Target, a bacterial DUF5615 domain-containing protein: MKVLFDQGVPAPLRTFLSGHSVETAYEKGWQQLKNGELLNEAEQSNYDIFITTDQNLKYQQALANRRISIIVLSTTSWPKIRTQTSLVIAAIDRAKSNSFEEVLFNT

Starting minibinder: SREELLENMEEIIREVIEEKGLNASFPEVFKKASENMQGALYDDNHPGMSFEEKLEKAKELYEKVKKELQ

Modelled complex:
Amino acid sequence: MKVLFDQGVPAPLRTFLSGHSVETAYEKGWQQLKNGELLNEAEQSNYDIFITTDQNLKYQQALANRRISIIVLSTTSWPKIRTQTSLVIAAIDRAKSNSFEEVLFNT
Amino acid sequence: SREELLENMEEIIREVIEEKGLNASFPEVFKKASENMQGALYDDNHPGMSFEEKLEKAKELYEKVKKELQ
Repeated sequence: MKVLFDQGVPAPLRTFLSGHSVETAYEKGWQQLKNGELLNEAEQSNYDIFITTDQNLKYQQALANRRISIIVLSTTSWPKIRTQTSLVIAAIDRAKSNSFEEVLFNT
Repeated sequence: SREELLENMEEIIREVIEEKGLNASFPEVFKKASENMQGALYDDNHPGMSFEEKLEKAKELYEKVKKELQ
């Protein structure tokens, strides 16, 4: 699947997702776009999955009801994400059009 | 937060030095670490750290990690 990382996602996570096409907002030059604008660009560019660390997105129901699948990571901490990448892989495997899932990382 | 930035910085610098080798220069390591943090190290005053502060902390962590890996 075609996956976009929001700027808050540590880029090294990509190396654990070898079965997918992963790009970052920083690589696309999209670091100035707000959530709605970024999701519009992601949908127009045919991304299947948007991965973000913005915990507030779940309270913005209009943004969460998009055709793109949204995965929210509960932390920006690379040390915590790095040791629990299987949770991200499983969330990607569950992702469907219009799906929304929050991944909770343990300390 | 500042604490999370510093934790990410140290872990990513460690991974970069392990990848490039102990002979990697600080400029090379800093550039790659910033790329792995999606440009966050070059972002002045976000999240509440200036570029100079980030550069200073990154250099401290680079020396610390090189010493630890020797």

All structures and outcomes below come from structure prediction rather than measurement and may not reflect real binding.

## Mutant 1: N36F

Here N36F lowers predicted binding. Binder N36, in helix 2, makes a backbone-to-backbone hydrogen bond with target A11 and rests against target P12. Phenylalanine preserves both, so the local contacts do not explain the decline, although binder E11 loses its packing against target R82.

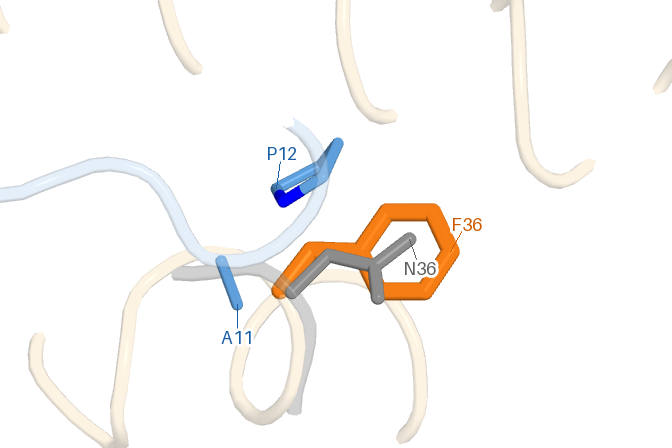
N36F beside target A11 and P12, with the old side chain in gray, the new one in orange and target residues in blue. Each close-up shows one of several predicted models, with close polar atoms joined by dashes; the discussion ignores those that don't recur across predictions.

## Mutant 2: N8L

For the N8L variant, we would expect binding to be much weaker than the parent sequence's. Binder N8, in helix 1, hydrogen-bonds to the backbone of target T76 and W78 and lies against S77 and W78. The mutant cannot be placed reliably on the target, probably because leucine, though similar in size, has no amide to make these bonds.

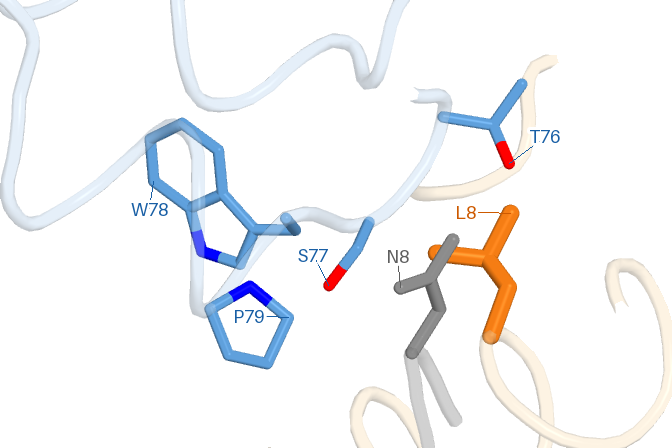
N8L with target T76, S77, W78 and P79.

## Mutant 3: Q38G

The Q38G variant is predicted to bind the target far worse. From a binder loop, the Q38 side chain hydrogen-bonds to the backbone of target D6, V9 and Y26, while its own backbone bonds to target Q7. It also fits against target Q7, T24 and Y26. Glycine leaves no dependable binding mode, suggesting that this side chain anchors the loop.

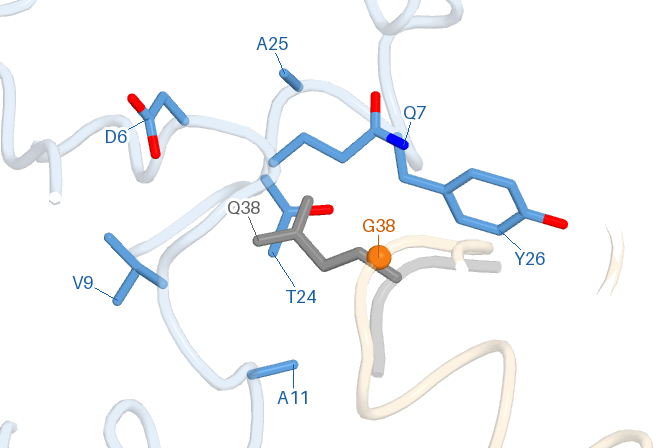
Q38G among target D6, Q7, V9, T24 and Y26.

## Mutant 4: E15D

E15D renders the binder neither more nor less potent in modelled binding. Binder E15, in helix 1, touches and hydrogen-bonds to target W78 and forms a salt bridge with target R82. The shorter aspartate keeps only the salt bridge, while binder E7 gains a hydrogen bond to target S77. The retained charge pair may suffice, or the new bond may compensate. The parent sequence is kept.

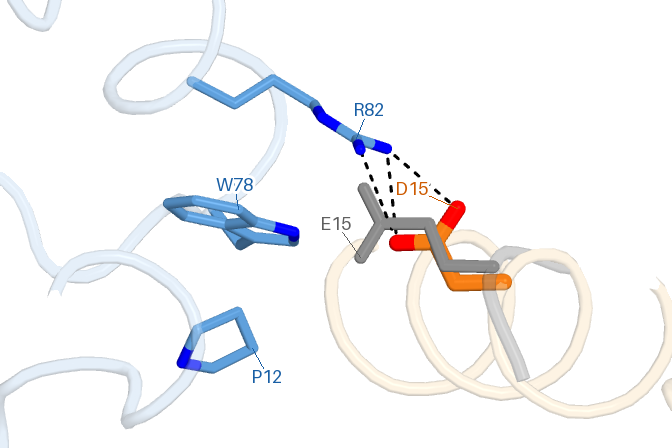
E15D with target P12, W78 and R82.

## Mutant 5: I12T+N36S

I12T+N36S greatly weakens predicted affinity. In the parent sequence, binder I12 in helix 1 leans on target W78, and binder N36 meets target A11 and P12. The mutant's position on the target is uncertain. A smaller, polar threonine may cover the tryptophan poorly, but its effect cannot be separated from that of the serine.

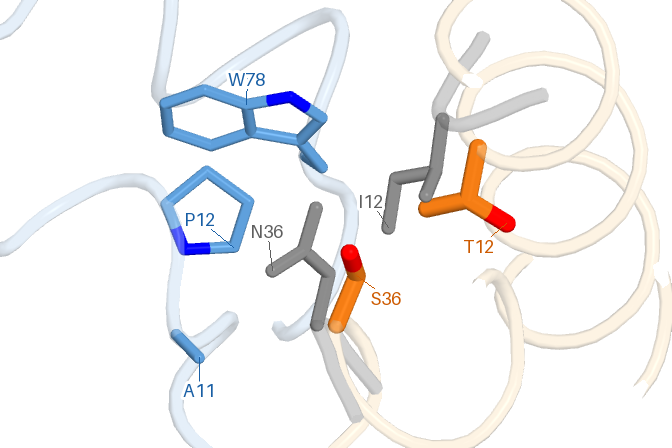
I12T+N36S near target A11, P12 and W78.

## Mutant 6: N36M

Here N36M lowers computed binding. Like phenylalanine, methionine retains the backbone bond to target A11 and the contact with target P12, and binder E11 again loses packing against target R82. Extra hydrophobicity at this position appears to offer no advantage, for reasons the local contacts do not reveal.

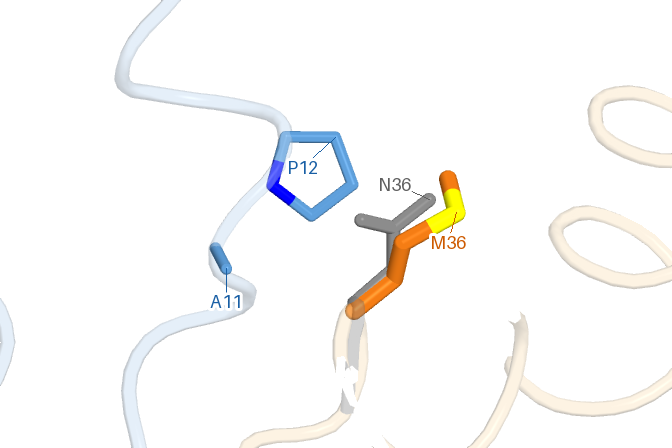
N36M beside target A11 and P12.

## Mutant 7: E7K+Q38E

For E7K+Q38E, we would expect far weaker binding than for the parent sequence. Binder E7, in helix 1, only grazes target S77 and P79, whereas binder Q38 is extensively hydrogen-bonded. No convincing complex emerges. Glutamate has glutamine's shape but cannot donate side-chain hydrogen bonds to backbone carbonyls, a plausible cause, although the lysine may also contribute.

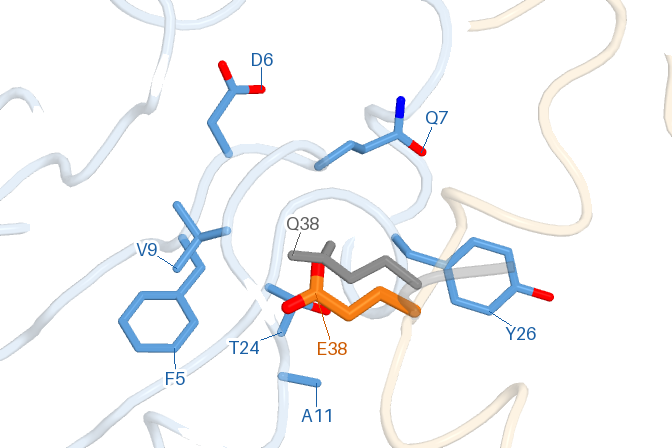
Q38E among target D6, Q7, V9, T24 and Y26.

## Mutant 8: E15W

The E15W variant is predicted to bind much worse. It removes the binder carboxylate that engages target W78 and R82, and its docking is unresolved. Since aspartate is tolerated here, the loss of negative charge is a likely cause, perhaps compounded by the bulky ring.

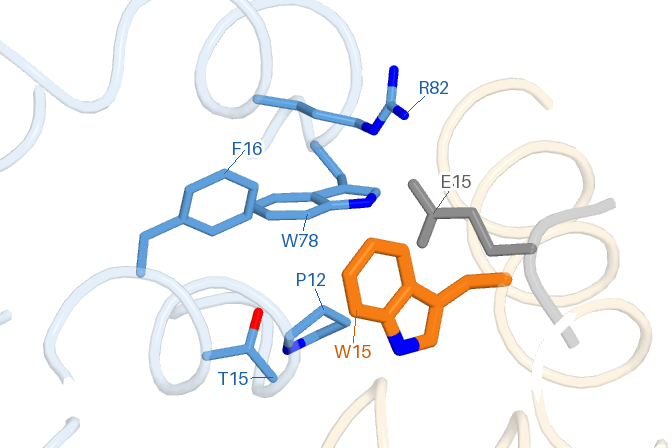
E15W near target P12, T15, F16, W78 and R82.

## Mutant 9: G39D

G39D renders the binder far less potent in predicted binding. Binder G39 follows Q38 in the loop and just brushes target Y26, and with aspartate the model finds no trustworthy arrangement. So slight a contact explains little. The loop may need glycine's backbone freedom or lack room for a charged side chain.

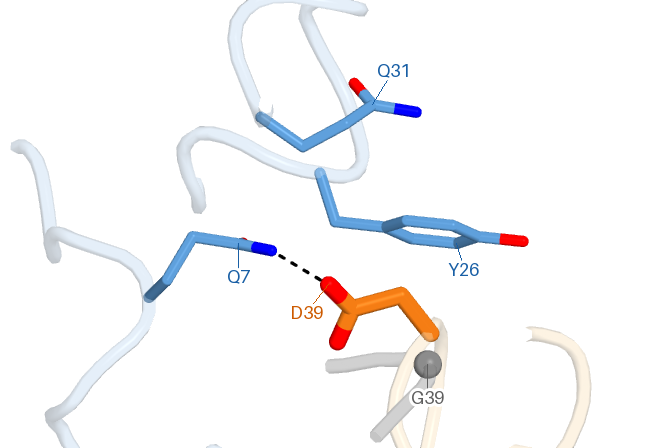
G39D near target Q7, Y26 and Q31.

## Mutant 10: E11Q

E11Q improves predicted affinity. Binder E11, in helix 1, lies against target W78, P79 and R82 and forms a salt bridge with R82. Glutamine gives up the salt bridge and the P79 contact but stays against W78 and R82, while binder I12 gains contact with target P12. A neutral amide may sit more comfortably beside the tryptophan, with binder E15 still available to pair with the arginine. This mutant becomes the parent sequence.

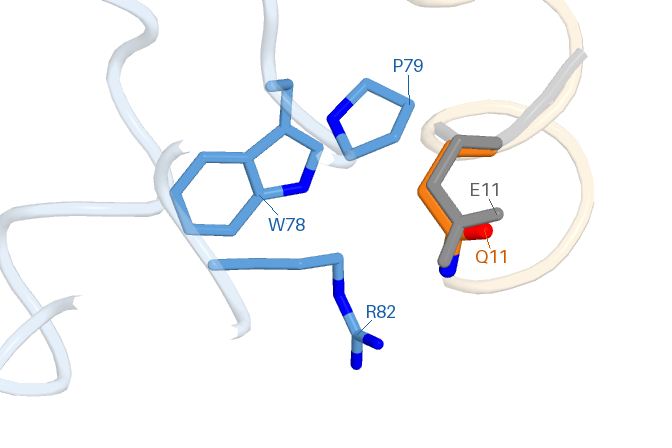
E11Q with target W78, P79 and R82.

## Mutant 11: E4G+N8Y

Here E4G+N8Y sharply lowers modelled binding. The mutations remove the helix 1 side chains that hydrogen-bond to target T76 (binder E4) and to the backbone of target T76 and W78 (binder N8). The mutant has no well-defined placement. Losing the asparagine could be enough, as N8L suggests, but glycine may also destabilize the helix.

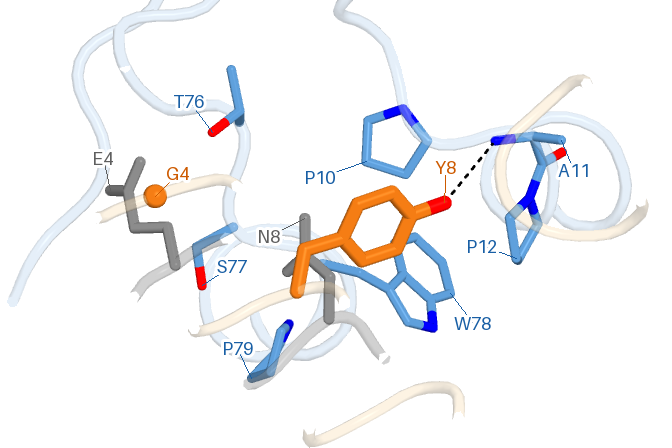
E4G+N8Y near target T76, S77, W78 and P79.

## Mutant 12: E7Y+E35Y

For E7Y+E35Y, we would expect binding well below the parent sequence's. Both binder residues are peripheral: E7 skims target S77 and P79, and E35, in helix 2, skims target A11. Even so, no reliable complex is obtained. The original contacts do not account for this, and either ring might crowd the edge of the interface.

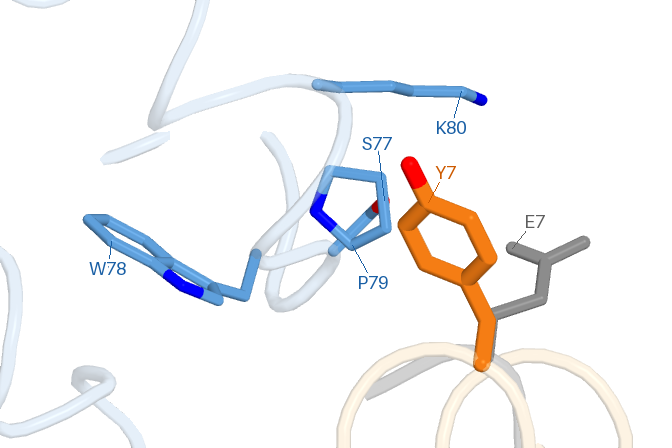
E7Y, laid onto the earlier design's pose, near target S77, W78, P79 and K80.

## Mutant 13: I12M

The I12M variant is predicted to bind the target better. Binder I12 contacts target P12 and W78; methionine keeps these and also reaches target P10. Its longer, unbranched side chain probably follows this nonpolar surface more closely. Binder E7 also gains a hydrogen bond to target S77. I12M joins E11Q in the parent sequence.

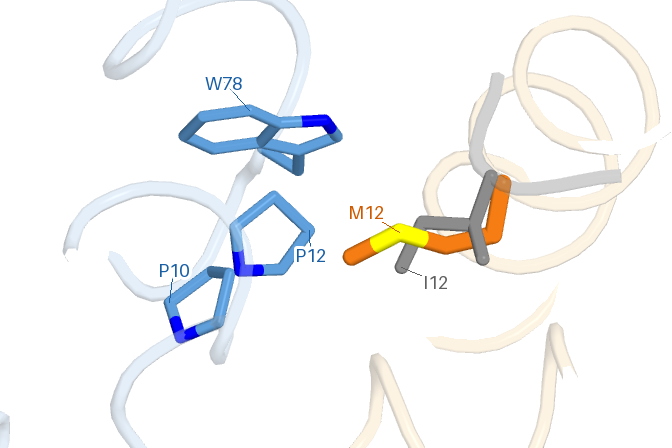
I12M with target P10, P12 and W78.

## Mutant 14: E4Y

E4Y leaves the binder about as potent in computed binding. Binder E4's hydrogen bond to target T76 gives way to tyrosine packing against target S77. The exchange appears even, suggesting that this bond is dispensable. The parent sequence retains E4.

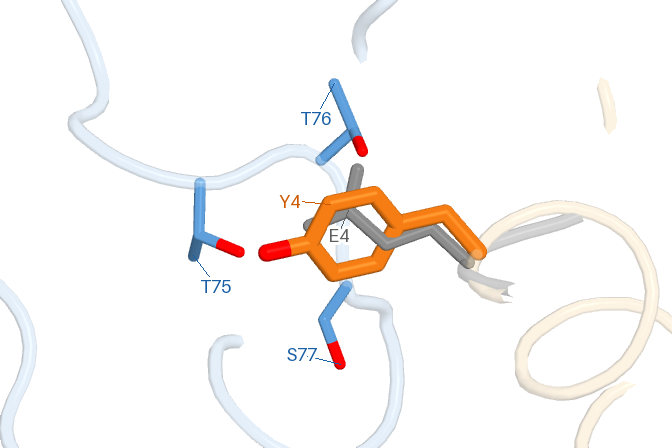
E4Y beside target T75, T76 and S77.

## Mutant 15: E15K

E15K strongly weakens predicted affinity. Lysine loses binder E15's interactions with target W78 and R82 and touches target P12 instead. Binder Q11 also comes away from target W78 and R82, and binder M12 from target P10. Repulsion from R82 could explain this wider loosening, consistent with a preference for an acid at binder position 15.

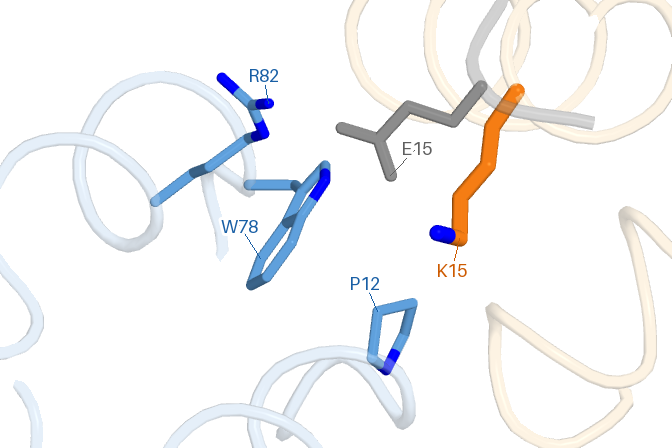
E15K with target P12, W78 and R82.

## Mutant 16: E7I+N36R

Here E7I+N36R raises predicted binding. At binder position 7, isoleucine drops the hydrogen bond to target S77 but keeps the contact with target P79, whose ring should suit a nonpolar neighbor. Binder R36 retains the backbone bond to target A11 and the contact with target P12. No new contact explains the gain, and neither mutation is tested alone. Both enter the parent sequence.

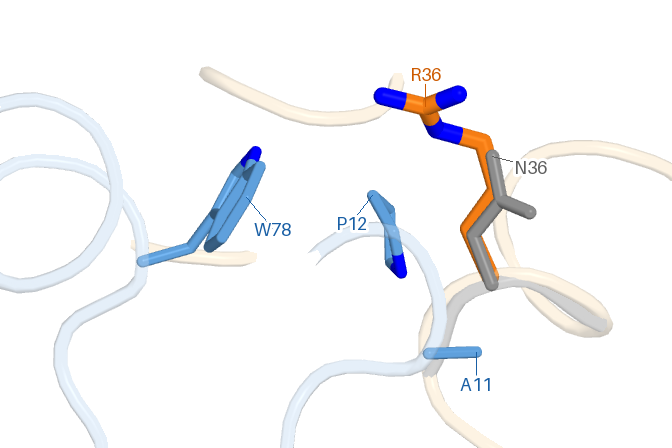
N36R near target A11, P12 and W78.

## Mutant 17: Q11M

For Q11M, we would expect much weaker binding than for the parent sequence. In the current parent, binder Q11 touches target W78, P79 and R82. Methionine keeps W78 and P79 but loses R82, and binder Q38 loses its hydrogen bond to the backbone of target Y26. A polar tip, which both glutamate and glutamine offer, seems to matter beside the arginine.

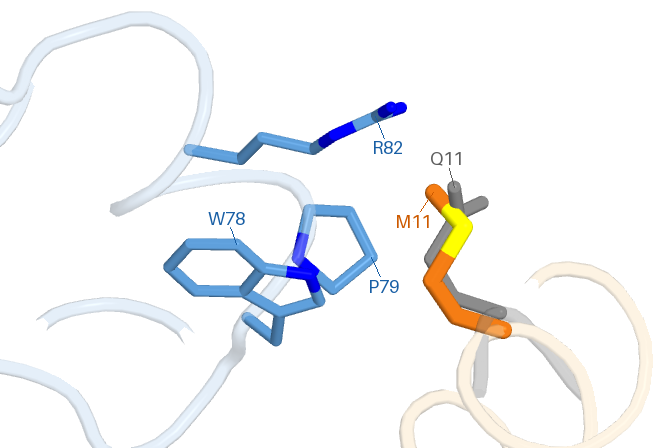
Q11M with target W78, P79 and R82.

## Mutant 18: N8I+R36T

The N8I+R36T variant is predicted to bind far worse. Isoleucine cannot reproduce binder N8's hydrogen bonds to the backbone of target T76 and W78, and threonine puts a branched side chain where binder R36 meets target A11 and P12. How the mutant would sit on the target is unclear. The result echoes N8L, although a contribution from R36T cannot be excluded.

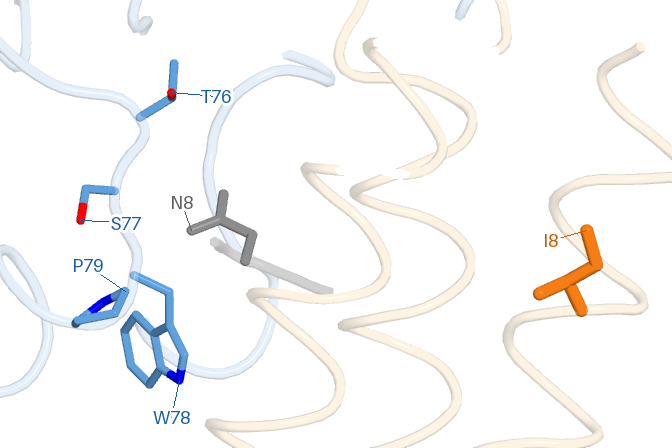
N8I, laid onto the earlier design's pose, near target T76, S77, W78 and P79.

## Final design

The best design carries E7I+E11Q+I12M+N36R. It is predicted to bind far better than the starting minibinder, and its interface is modelled with confidence.

Final sequence: SREELLINMEQMIREVIEEKGLNASFPEVFKKASERMQGALYDDNHPGMSFEEKLEKAKELYEKVKKELQ

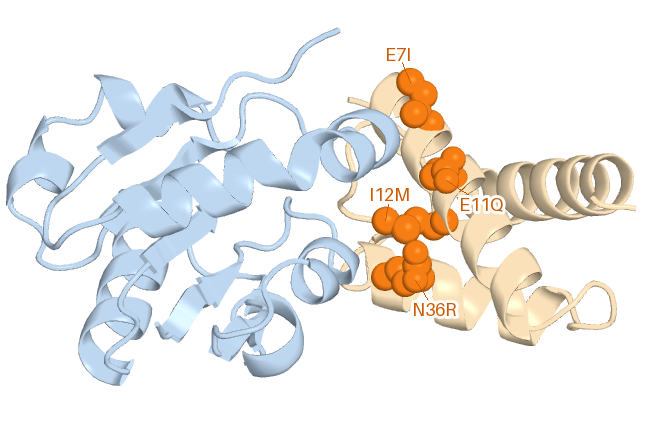
The whole final complex, with the target in pale blue, the binder in pale orange and side chains that differ from the start as orange spheres.

## What the target favors

The predictions favor amides that hydrogen-bond to the target's backbone: binder N8 at target T76 and W78, and binder Q38 at target D6, V9 and Y26. Around target W78, they favor a neutral polar glutamine at binder position 11, a flexible hydrophobic methionine at 12 that extends to target P10 and P12, and glutamate or aspartate at 15 to pair with target R82.

Binder position 36 bonds to target A11 through its backbone, and arginine there is supported only in combination with isoleucine at 7, next to target P79. Binder position 4 accepts either glutamate or tyrosine.

The predictions argue against replacing binder N8 or Q38, and against methionine at 11, lysine or tryptophan at 15, phenylalanine or methionine at 36, aspartate in place of G39, and tyrosines at 7 and 35 together.